The starting design is an antibody Fv modelled against a bacterial transcriptional regulator of the HxlR family, where it lies across a largely helical surface.

Target sequence: MNHEKIYNCPIEASISLIGGKYKVFILFHLTNQTLRFNELQKFIPKATPKMLTQQLRELERDGLITRTVYPVVPPKTEYSLTESGESLLPVLNVLYNWGENYIANGFNGLSVTPS

Starting design: VH: EVQLVESGGGLVQPGGSLRLSCAASGFTFSSSAMNWVRQAPGKGLEWVGEIMPEFLSYTTHYAESVKGRFTISRDDSKNSLYLQMNSLKTEDTAVYYCARLPFIFDSGGDDGNGMYPWGQGTTVTVSS VL: DIVMTQTPLSLSVTPGQPASISCKSSQSVQRKYGGKFLNWVLQKPGQSPQRLIYEISKRSSGVPDRFSGSGSGTDFTLKISRVEAEDVGVYYCMQSLKGVTFGQGTKLEIK

Predicted structure:
């Protein structure tokens, strides 16, 4: 039971679960695949290793990803989506479609900007 | 008006190289997954590969038949998609289309704007 | 790799009569949690391909309602309730879940 998190409404809870700088990108790259830490780092090169580790731990704590550690030296770690993480993907799809239509219908100044 | 226009096709000898371009307009190119699809004479459509938008790390995927020989790239500031073709074979002879196709975060929503266009194609002929 | 198999590969239809095209995928093209990655594409003679149906059953803008898509999982069908002369061309099913794969195409002709 995770009674330490109290939200004003269910939308706030949802935003808090995905509201890290790299969390949505991590969830995308784990779709249909299991990745090692160094593979995720290659996909998200702007994240420092410390920041990527932090966001992976938050996603694991929130039950959206699973971390598997192999008993080798040095340890090798793989990540994959949980059932809960998989169930979030349609929500992200809806947000994507909404955002694209919002931009395409000419709301001034908003664009998808390369980082 | 939503449009994709391919260019750069031509005649090339086996083992040669060619670079195709695709100019996009009328939709948000920088958020779109872009694809190359080819059609050999008298044959069906064959996917060549895709490139994801920047928010998905410009990840590319290729059909096995072209992997290691073809490279897809994009320049979002120019609304342009590219296909670099190396070590060309006679089997690569085809009309090459650029297209916006659905992907995992974009299942194809269409609010009547024709936001999933195909270009008119550019012809590549590989022969000695 | 997801293989898409169409039947029939060729179809001759009297104007005004229905037509039906089957498409089977080697793996599901629907995610358990949303996402329907089955599309139909039409290539009319001498033209570029154009999207006809997306998300199994949704018509793209400008597509007449005599076209309907259905199916789930691995079995899909495109139906044309009353074929017209302008419907001639090659119809492809297409999955977009894991890369992109096209069926072999079904050539529709008028008798």
């Amino acid at each position: 039971m995770n009674h330490e998190k109290i939200y004003n409404c269910p939308i706030e809870a949802s935003i808090s679960l995905i509201g890290g700088k790299y969390k949505v990108f991590i969830l995308f790259h784990l779709t249909n695949q299991t990745l090692r830490f160094n593979e995720l780092q290659k996909f998200i090169p702007k994240a420092t290793p410390k920041m990527l580790t932090q966001q992976l731990r938050e996603l694991e704590r929130d039950g959206l990803i699973t971390r598997t550690v192999y008993p080798v030296v040095p340890p090798k770690t793989e990540y994959s989506l949980t059932e809960s993480g998989e169930s979030l993907l349609p929500v992200l799809n809806v947000l994507y479609n909404w955002g694209e239509n919002y931009i395409a219908n000419g709301f001034n100044g908003l664009s998808v900007t390369p980082s | 008006e939503v449009q994709l226009v391919e260019s750069g096709g031509g005649l090339v000898q086996p083992g040669g190289s060619l670079r195709l371009s695709c100019a996009a307009s009328g939709f948000t190119f920088s958020s779109s997954a872009m694809n190359w699809v080819r059609q050999a004479p008298g044959k069906g459509l064959e996917w060549v590969g895709e490139i994801m938008p920047e928010f998905l790390s410009y990840t590319t995927h290729y059909a096995e038949s072209v992997k290691g020989r073809f490279t897809i790239s994009r320049d979002d500031s120019k609304n342009s998609l590219y296909l670099q073709m190396n070590s060309l074979k006679t089997e690569d002879t085809a009309v090459y289309y650029c297209a916006r196709l659905p992907f995992i975060f974009d299942s194809g929503g269409d609010d009547g704007n024709g936001m999933y266009p195909w270009g008119q194609g550019t012809t590549v002929t590989v022969s000695s | 790799d997801i293989v898409m198999t169409q039947t029939p590969l060729s179809l001759s239809v009297t104007p005004g009569q229905p037509a039906s095209i089957s498409c089977k995928s080697s793996q599901s093209v629907q995610r358990k949690y949303g996402g329907k990655f089955l599309n139909w594409v039409l290539q009319k003679p001498g033209q570029s391909p154009q999207r006809l149906i997306y998300e199994i059953s949704k018509r793209s803008s400008g597509v007449p309602d005599r076209f309907s898509g259905s199916g789930s999982g691995t079995d899909f069908t495109l139906k044309i309730s009353r074929v017209e002369a302008e419907d001639v061309g090659v119809y492809y099913c297409m999955q977009s879940l894991k890369g992109v794969t096209f069926g072999q195409g079904t050539k529709l002709e008028i008798k």

Residues are numbered sequentially along each chain, not by an antibody scheme, and the binder's are marked heavy or light. In CDR-H2 and CDR-H3, heavy Phe55, Leu56, Phe103, Ile104 and Phe105 cover a hydrophobic patch that includes target Phe25, Phe28, Leu89, Leu92 and Tyr96. Heavy Arg100 forms a salt bridge with target Glu100, while light Arg31, Lys32 and Tyr33 of CDR-L1 meet an acidic stretch around target Glu83 and Glu86.

All structures and outcomes here come from computational prediction, and none is measured. Each trial is compared with the reference, the best design up to that point.

## Trial 1: heavy T59I

Heavy Thr59, in CDR-H2, grazes target His29 and Phe43. The swap to isoleucine is predicted to be neutral, so the starting design remains the reference. Isoleucine packs against target Phe43, while heavy Glu54 loses a hydrogen bond to target Ser115. The gain and loss may offset each other.

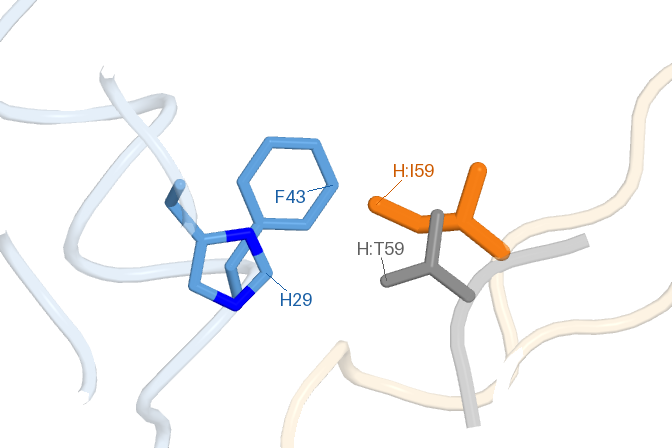
Heavy T59I, with the old side chain in gray, the new one in orange, and target His29 and Phe43 in blue. Only one of the repeated predictions is pictured each time, with dashes for its possible hydrogen bonds; only those that persist from model to model count as bonds in the text.

## Trial 2: heavy E54Y + light K32Y

Heavy Glu54 lies against target Pro114 and hydrogen-bonds to Ser115, and light Lys32 forms a salt bridge with target Glu83. With tyrosine at both positions, the variant underperforms in silico and is dropped. Neither new side chain can be placed reliably. Losing the charge pair is a plausible cost, but either swap could be responsible.

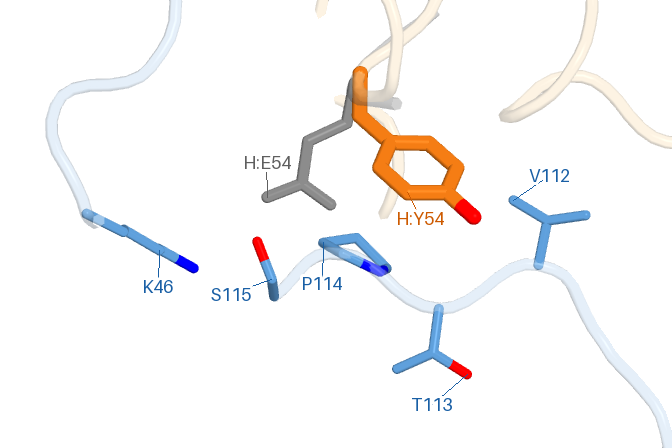
Heavy E54Y laid onto the earlier design's pose, near target Lys46 and Val112 through Ser115.

## Trial 3: light L97Y

Light Leu97, in CDR-L3, makes only glancing contact with target Asn32. Tyrosine leaves the prediction about the same, and the reference stands. The ring also just brushes that asparagine, so its extra bulk appears to go unused. Elsewhere, heavy Asp76 meets target Pro114, and heavy Glu54 loses a hydrogen bond to target Ser115.

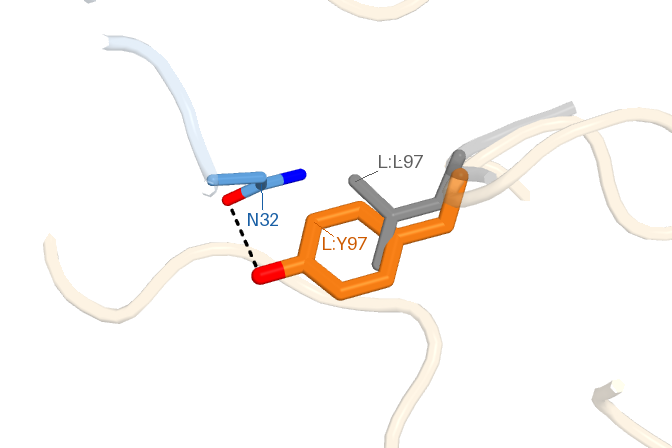
Light L97Y beside target Asn32.

## Trial 4: heavy L56F + heavy F105D

Heavy Leu56 and Phe105 both rest on target Phe28. The latter also covers target Leu89 and Leu92, and its backbone hydrogen-bonds to Asn93. Together the swaps are predicted to destabilize the complex, and they are discarded. No dependable pose emerges. Burying aspartate among nonpolar residues would probably be costly, although its effect cannot be separated from that of heavy L56F.

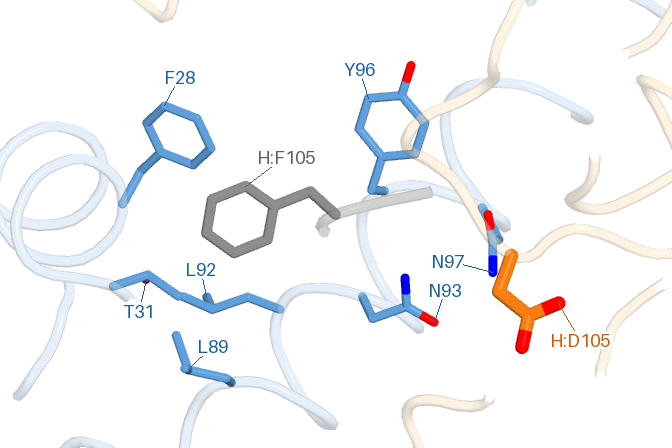
Heavy F105D laid onto the earlier design's pose, among target Phe28, Leu89, Leu92, Asn93 and Tyr96.

## Trial 5: heavy S57E + heavy G109S

Heavy Ser57, in CDR-H2, hydrogen-bonds to target His29 and the backbone of Phe43. Heavy Gly109, in CDR-H3, has no consistent partner. The predicted effect of the pair is positive, and this variant becomes the reference.

Heavy Glu57 trades those hydrogen bonds for a salt bridge with target Lys46 and packing against Phe25, whereas heavy Ser109 only skims target Asn97. The rest of CDR-H2 adjusts: heavy Met52, Leu56 and Thr59 gain packing, heavy Phe55 leaves target Phe25, and heavy Glu54 loses a hydrogen bond. The charge pair and the reseated loop are likely contributors, though this trial isolates neither swap.

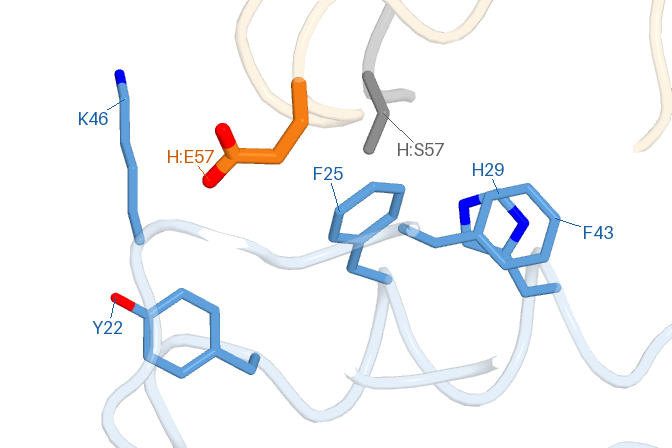
Heavy S57E with target Tyr22, Phe25, His29, Phe43 and Lys46.

## Trial 6: light Y33V

Light Tyr33 hydrogen-bonds to target Glu83 and lies along Glu86, Ser87 and Pro90. With valine there, the design is less likely to bind, by the model, and is set aside. Its new contacts are uncertain, but a short side chain with no hydroxyl presumably cannot replace the tyrosine's reach or its hydrogen bond.

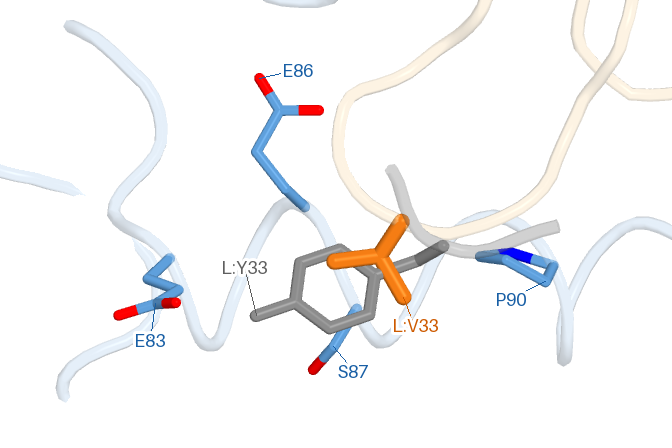
Light Y33V with target Glu83, Glu86, Ser87 and Pro90.

## Trial 7: heavy S107T

In CDR-H3, heavy Ser107 forms a hydrogen bond with target Asn93. Threonine is predicted to be beneficial and is carried forward. It makes only faint contact with that asparagine in this structure, so the contacts do not explain the gain. Its branched side chain might help steady the loop.

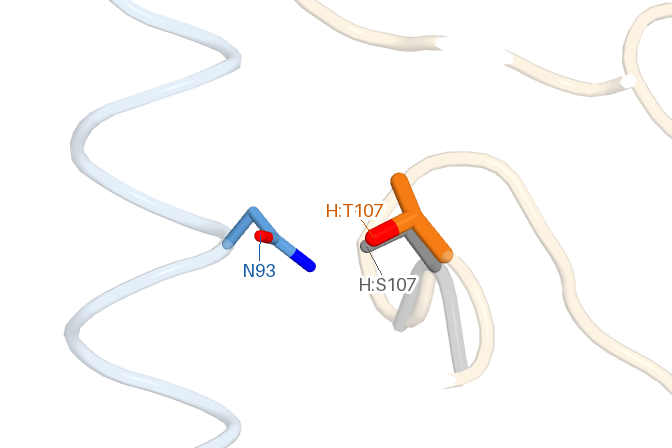
Heavy S107T beside target Asn93.

## Trial 8: heavy S31W

Heavy Ser31, in CDR-H1, touches target Val112 and hydrogen-bonds through its backbone to Tyr96. The swap to tryptophan is predicted to be deleterious and is not kept. The backbone bond survives, the ring lies against target Gly99, Glu100 and Ile103, and heavy Ile104 gains a backbone hydrogen bond to target Asn93. Added contact evidently need not help: the site may suit a smaller residue.

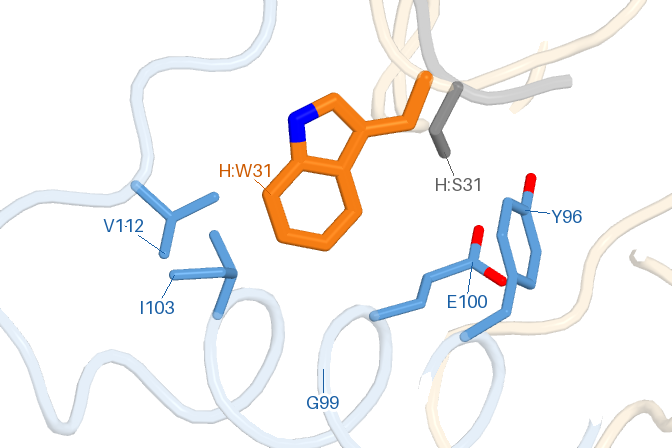
Heavy S31W among target Tyr96, Gly99, Glu100, Ile103 and Val112.

## Trial 9: light Y33L

Leucine now replaces light Tyr33, which spans the target helix from Glu83 to Pro90. The predicted effect is strongly negative, and the reference keeps its tyrosine. The variant has no trustworthy pose. As with valine, the result suggests that hydrophobicity alone cannot substitute for a flat ring bearing a hydroxyl, though why leucine costs more is unclear.

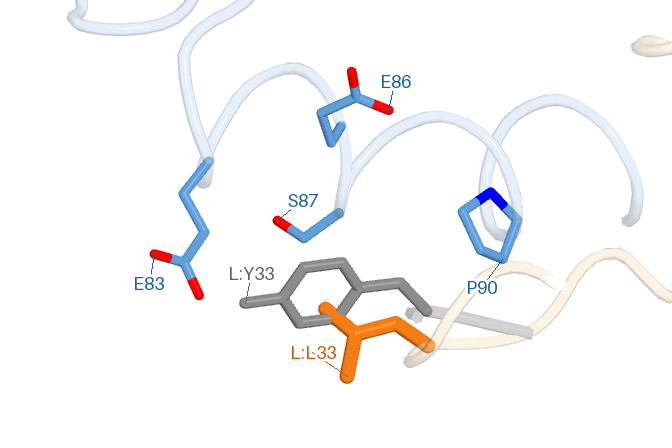
Light Y33L laid onto the earlier design's pose, with target Glu83, Glu86, Ser87 and Pro90.

## Trial 10: heavy I104M + light R31I

Heavy Ile104 sits against target Phe28 and Thr31. Light Arg31 hydrogen-bonds to target Asn32, pairs with Glu86 and touches Leu89. The double swap underperforms the reference in silico and is dropped.

Methionine keeps the same partners. Light Ile31 packs against target Glu86 and Leu89 but makes neither polar bond, and light Leu97 and Lys98 lose contacts with target Asn32. The loss of this polar network is a likely cause, although a cost from methionine cannot be excluded.

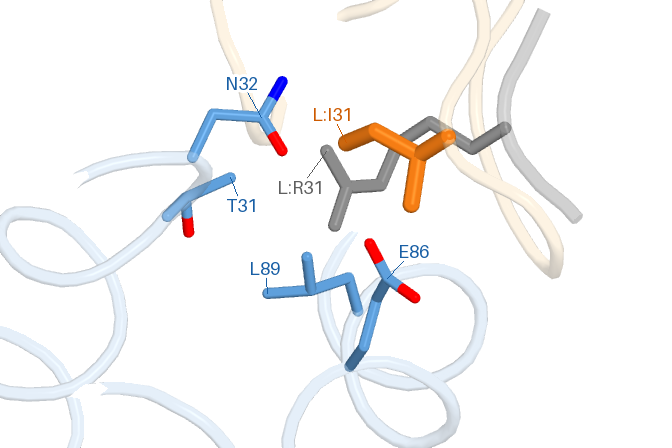
Light R31I with target Thr31, Asn32, Glu86 and Leu89.

## Trial 11: heavy D106V

Heavy Asp106, in CDR-H3, rests against target Tyr96. Valine is predicted to stabilize the complex and joins the reference. It keeps that contact and also reaches target Phe28. Nearby packing shifts, with gains for heavy Phe55, Leu56 and Glu57 and losses for heavy Met52, Thr59 and Phe105.

A nonpolar side chain probably suits these aromatic neighbors better than a carboxylate, which is costly to strip of water. The swap also removes a negative charge that lies close to target Glu100 in the starting design.

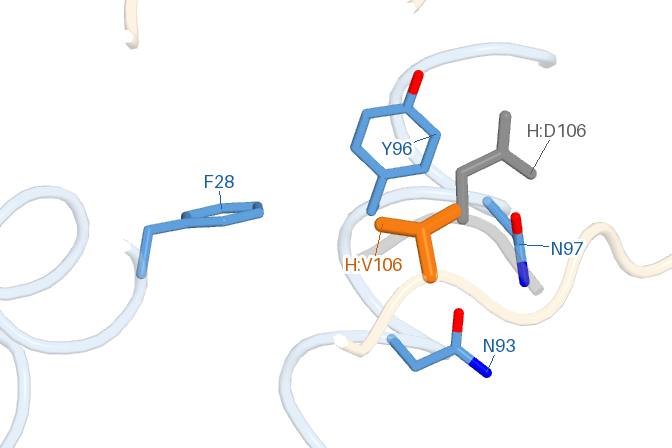
Heavy D106V among target Phe28, Asn93, Tyr96 and Asn97.

## Trial 12: heavy S31D

In the current reference, heavy Ser31 meets the target through a backbone hydrogen bond to Tyr96. Aspartate makes binding less likely, by the model, so serine stays. The bond is preserved, leaving no explanation in the contacts. A charge near target Glu100 may be unwelcome, and together with the tryptophan result this suggests a preference for a small, neutral residue.

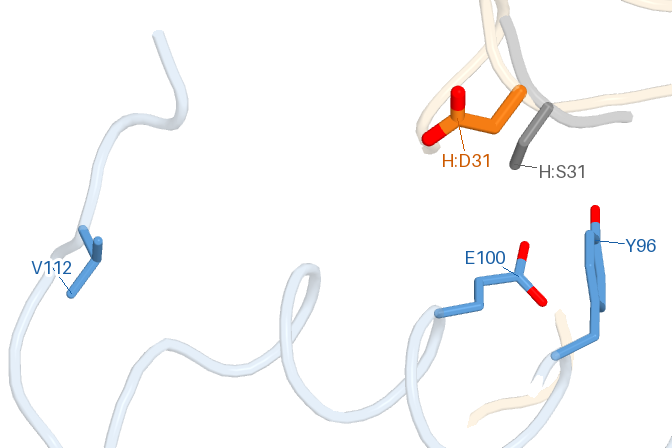
Heavy S31D near target Tyr96, Glu100 and Val112.

## Trial 13: heavy T107S

Heavy Thr107 now hydrogen-bonds to target Asn93 through both backbone and side chain. Returning it to serine is predicted to be deleterious, and threonine is retained. Serine makes the same bonds, so these do not account for the difference. In agreement with trial 7, threonine's extra methyl group seems to matter, perhaps by restricting the loop's shape.

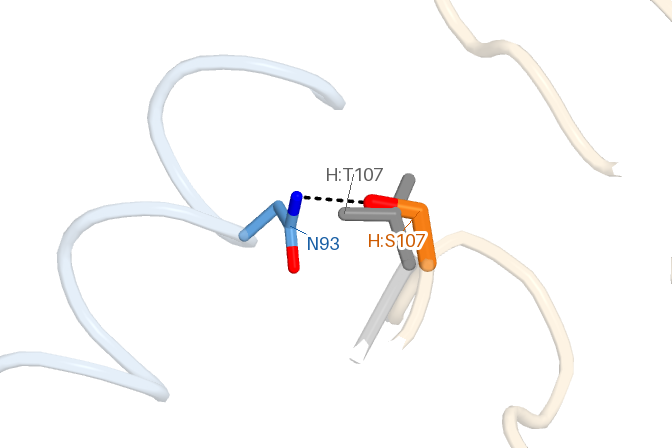
Heavy T107S beside target Asn93.

## Trial 14: heavy F105R + light Y33W

Heavy Phe105 nestles among target Phe28, Thr31, Leu89, Leu92 and Asn93. Light Tyr33 hydrogen-bonds to target Glu83 and lies on Glu86 and Ser87. The pair of swaps is predicted to destabilize the complex severely and is rejected. The position of neither new residue is certain. Arginine would bring charge into a mostly nonpolar site, and tryptophan is bulkier than tyrosine and lacks its hydroxyl, so either or both may be at fault.

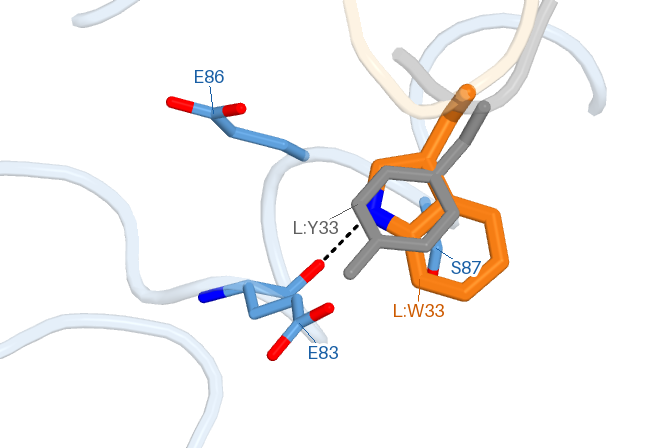
Light Y33W with target Glu83, Glu86 and Ser87.

## Trial 15: heavy S109G

Heavy Ser109 lies against target Asn97. Restoring the original glycine is predicted to be neutral, and the reference keeps serine. The contact fades to a light touch, while heavy Glu54 gains packing against target Pro114. Serine thus appears dispensable, which points to heavy S57E as the main source of the gain in trial 5, though the surrounding sequence has since changed.

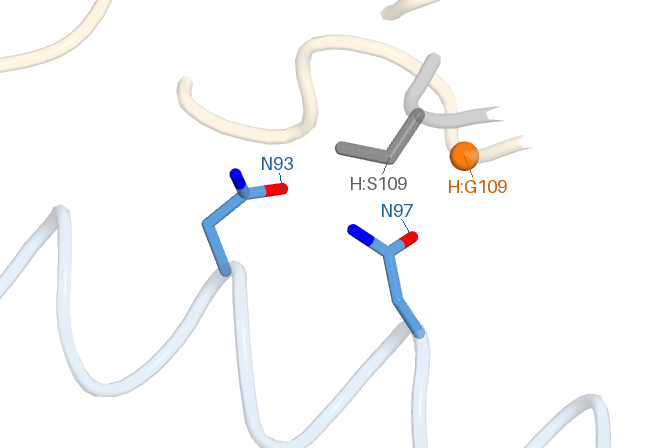
Heavy S109G near target Asn93 and Asn97.

## Trial 16: heavy S31R + heavy E54G

Heavy Ser31 has its backbone bond to target Tyr96, and heavy Glu54 now forms a salt bridge with target Lys46. This variant underperforms in silico by a wide margin and is not adopted. Arginine pairs with target Glu100 but loses the backbone bond, while glycine gives up target Lys46 and scarcely reaches Ser115. The new salt bridge apparently cannot repay these losses, and glycine may also loosen CDR-H2. Each swap's share is unknown.

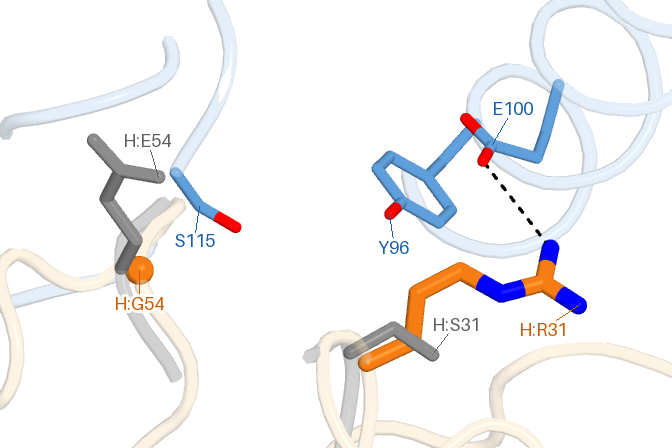
Heavy S31R + heavy E54G, with the old binder laid onto the new pose, near target Tyr96, Glu100 and Ser115.

## What the predictions favor

The best design carries heavy S57E + D106V + S107T + G109S. It far outperforms the starting design in silico, and its interface is predicted with moderate confidence.

Final design: VH: EVQLVESGGGLVQPGGSLRLSCAASGFTFSSSAMNWVRQAPGKGLEWVGEIMPEFLEYTTHYAESVKGRFTISRDDSKNSLYLQMNSLKTEDTAVYYCARLPFIFVTGSDDGNGMYPWGQGTTVTVSS VL: DIVMTQTPLSLSVTPGQPASISCKSSQSVQRKYGGKFLNWVLQKPGQSPQRLIYEISKRSSGVPDRFSGSGSGTDFTLKISRVEAEDVGVYYCMQSLKGVTFGQGTKLEIK

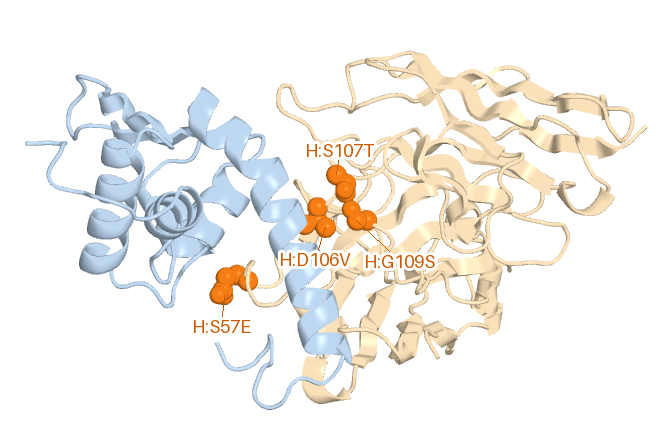
The whole final complex, with the target in pale blue, the binder in pale orange, and side chains that differ from the start as orange spheres.

The predictions favor a nonpolar center over target Phe28 and Tyr96, supplied by heavy Phe55, Leu56, Phe103, Ile104, Phe105 and Val106. Valine is preferred to aspartate at heavy 106. Both variants with a charge at heavy 105 fare worse, though each carries a second swap. Next to this center, threonine is preferred to serine at heavy 107, facing target Asn93.

Around the edge, the modelled interface uses complementary charges. Light Arg31 and Lys32 pair with target Glu86 and Glu83, respectively, and heavy Arg100 with target Glu100. An acidic CDR-H2 appears to suit target Lys46: in the final structure heavy Glu54 makes that salt bridge, while heavy Glu57 lies against target Phe43 and Pro45.

Heavy 59, heavy 109 and light 97 tolerate the swaps tried. By contrast, the predictions favor keeping tyrosine at light 33 and avoiding aliphatic replacements, and keeping a small, neutral residue at heavy 31, where added bulk or charge is disfavored even when it brings new contacts.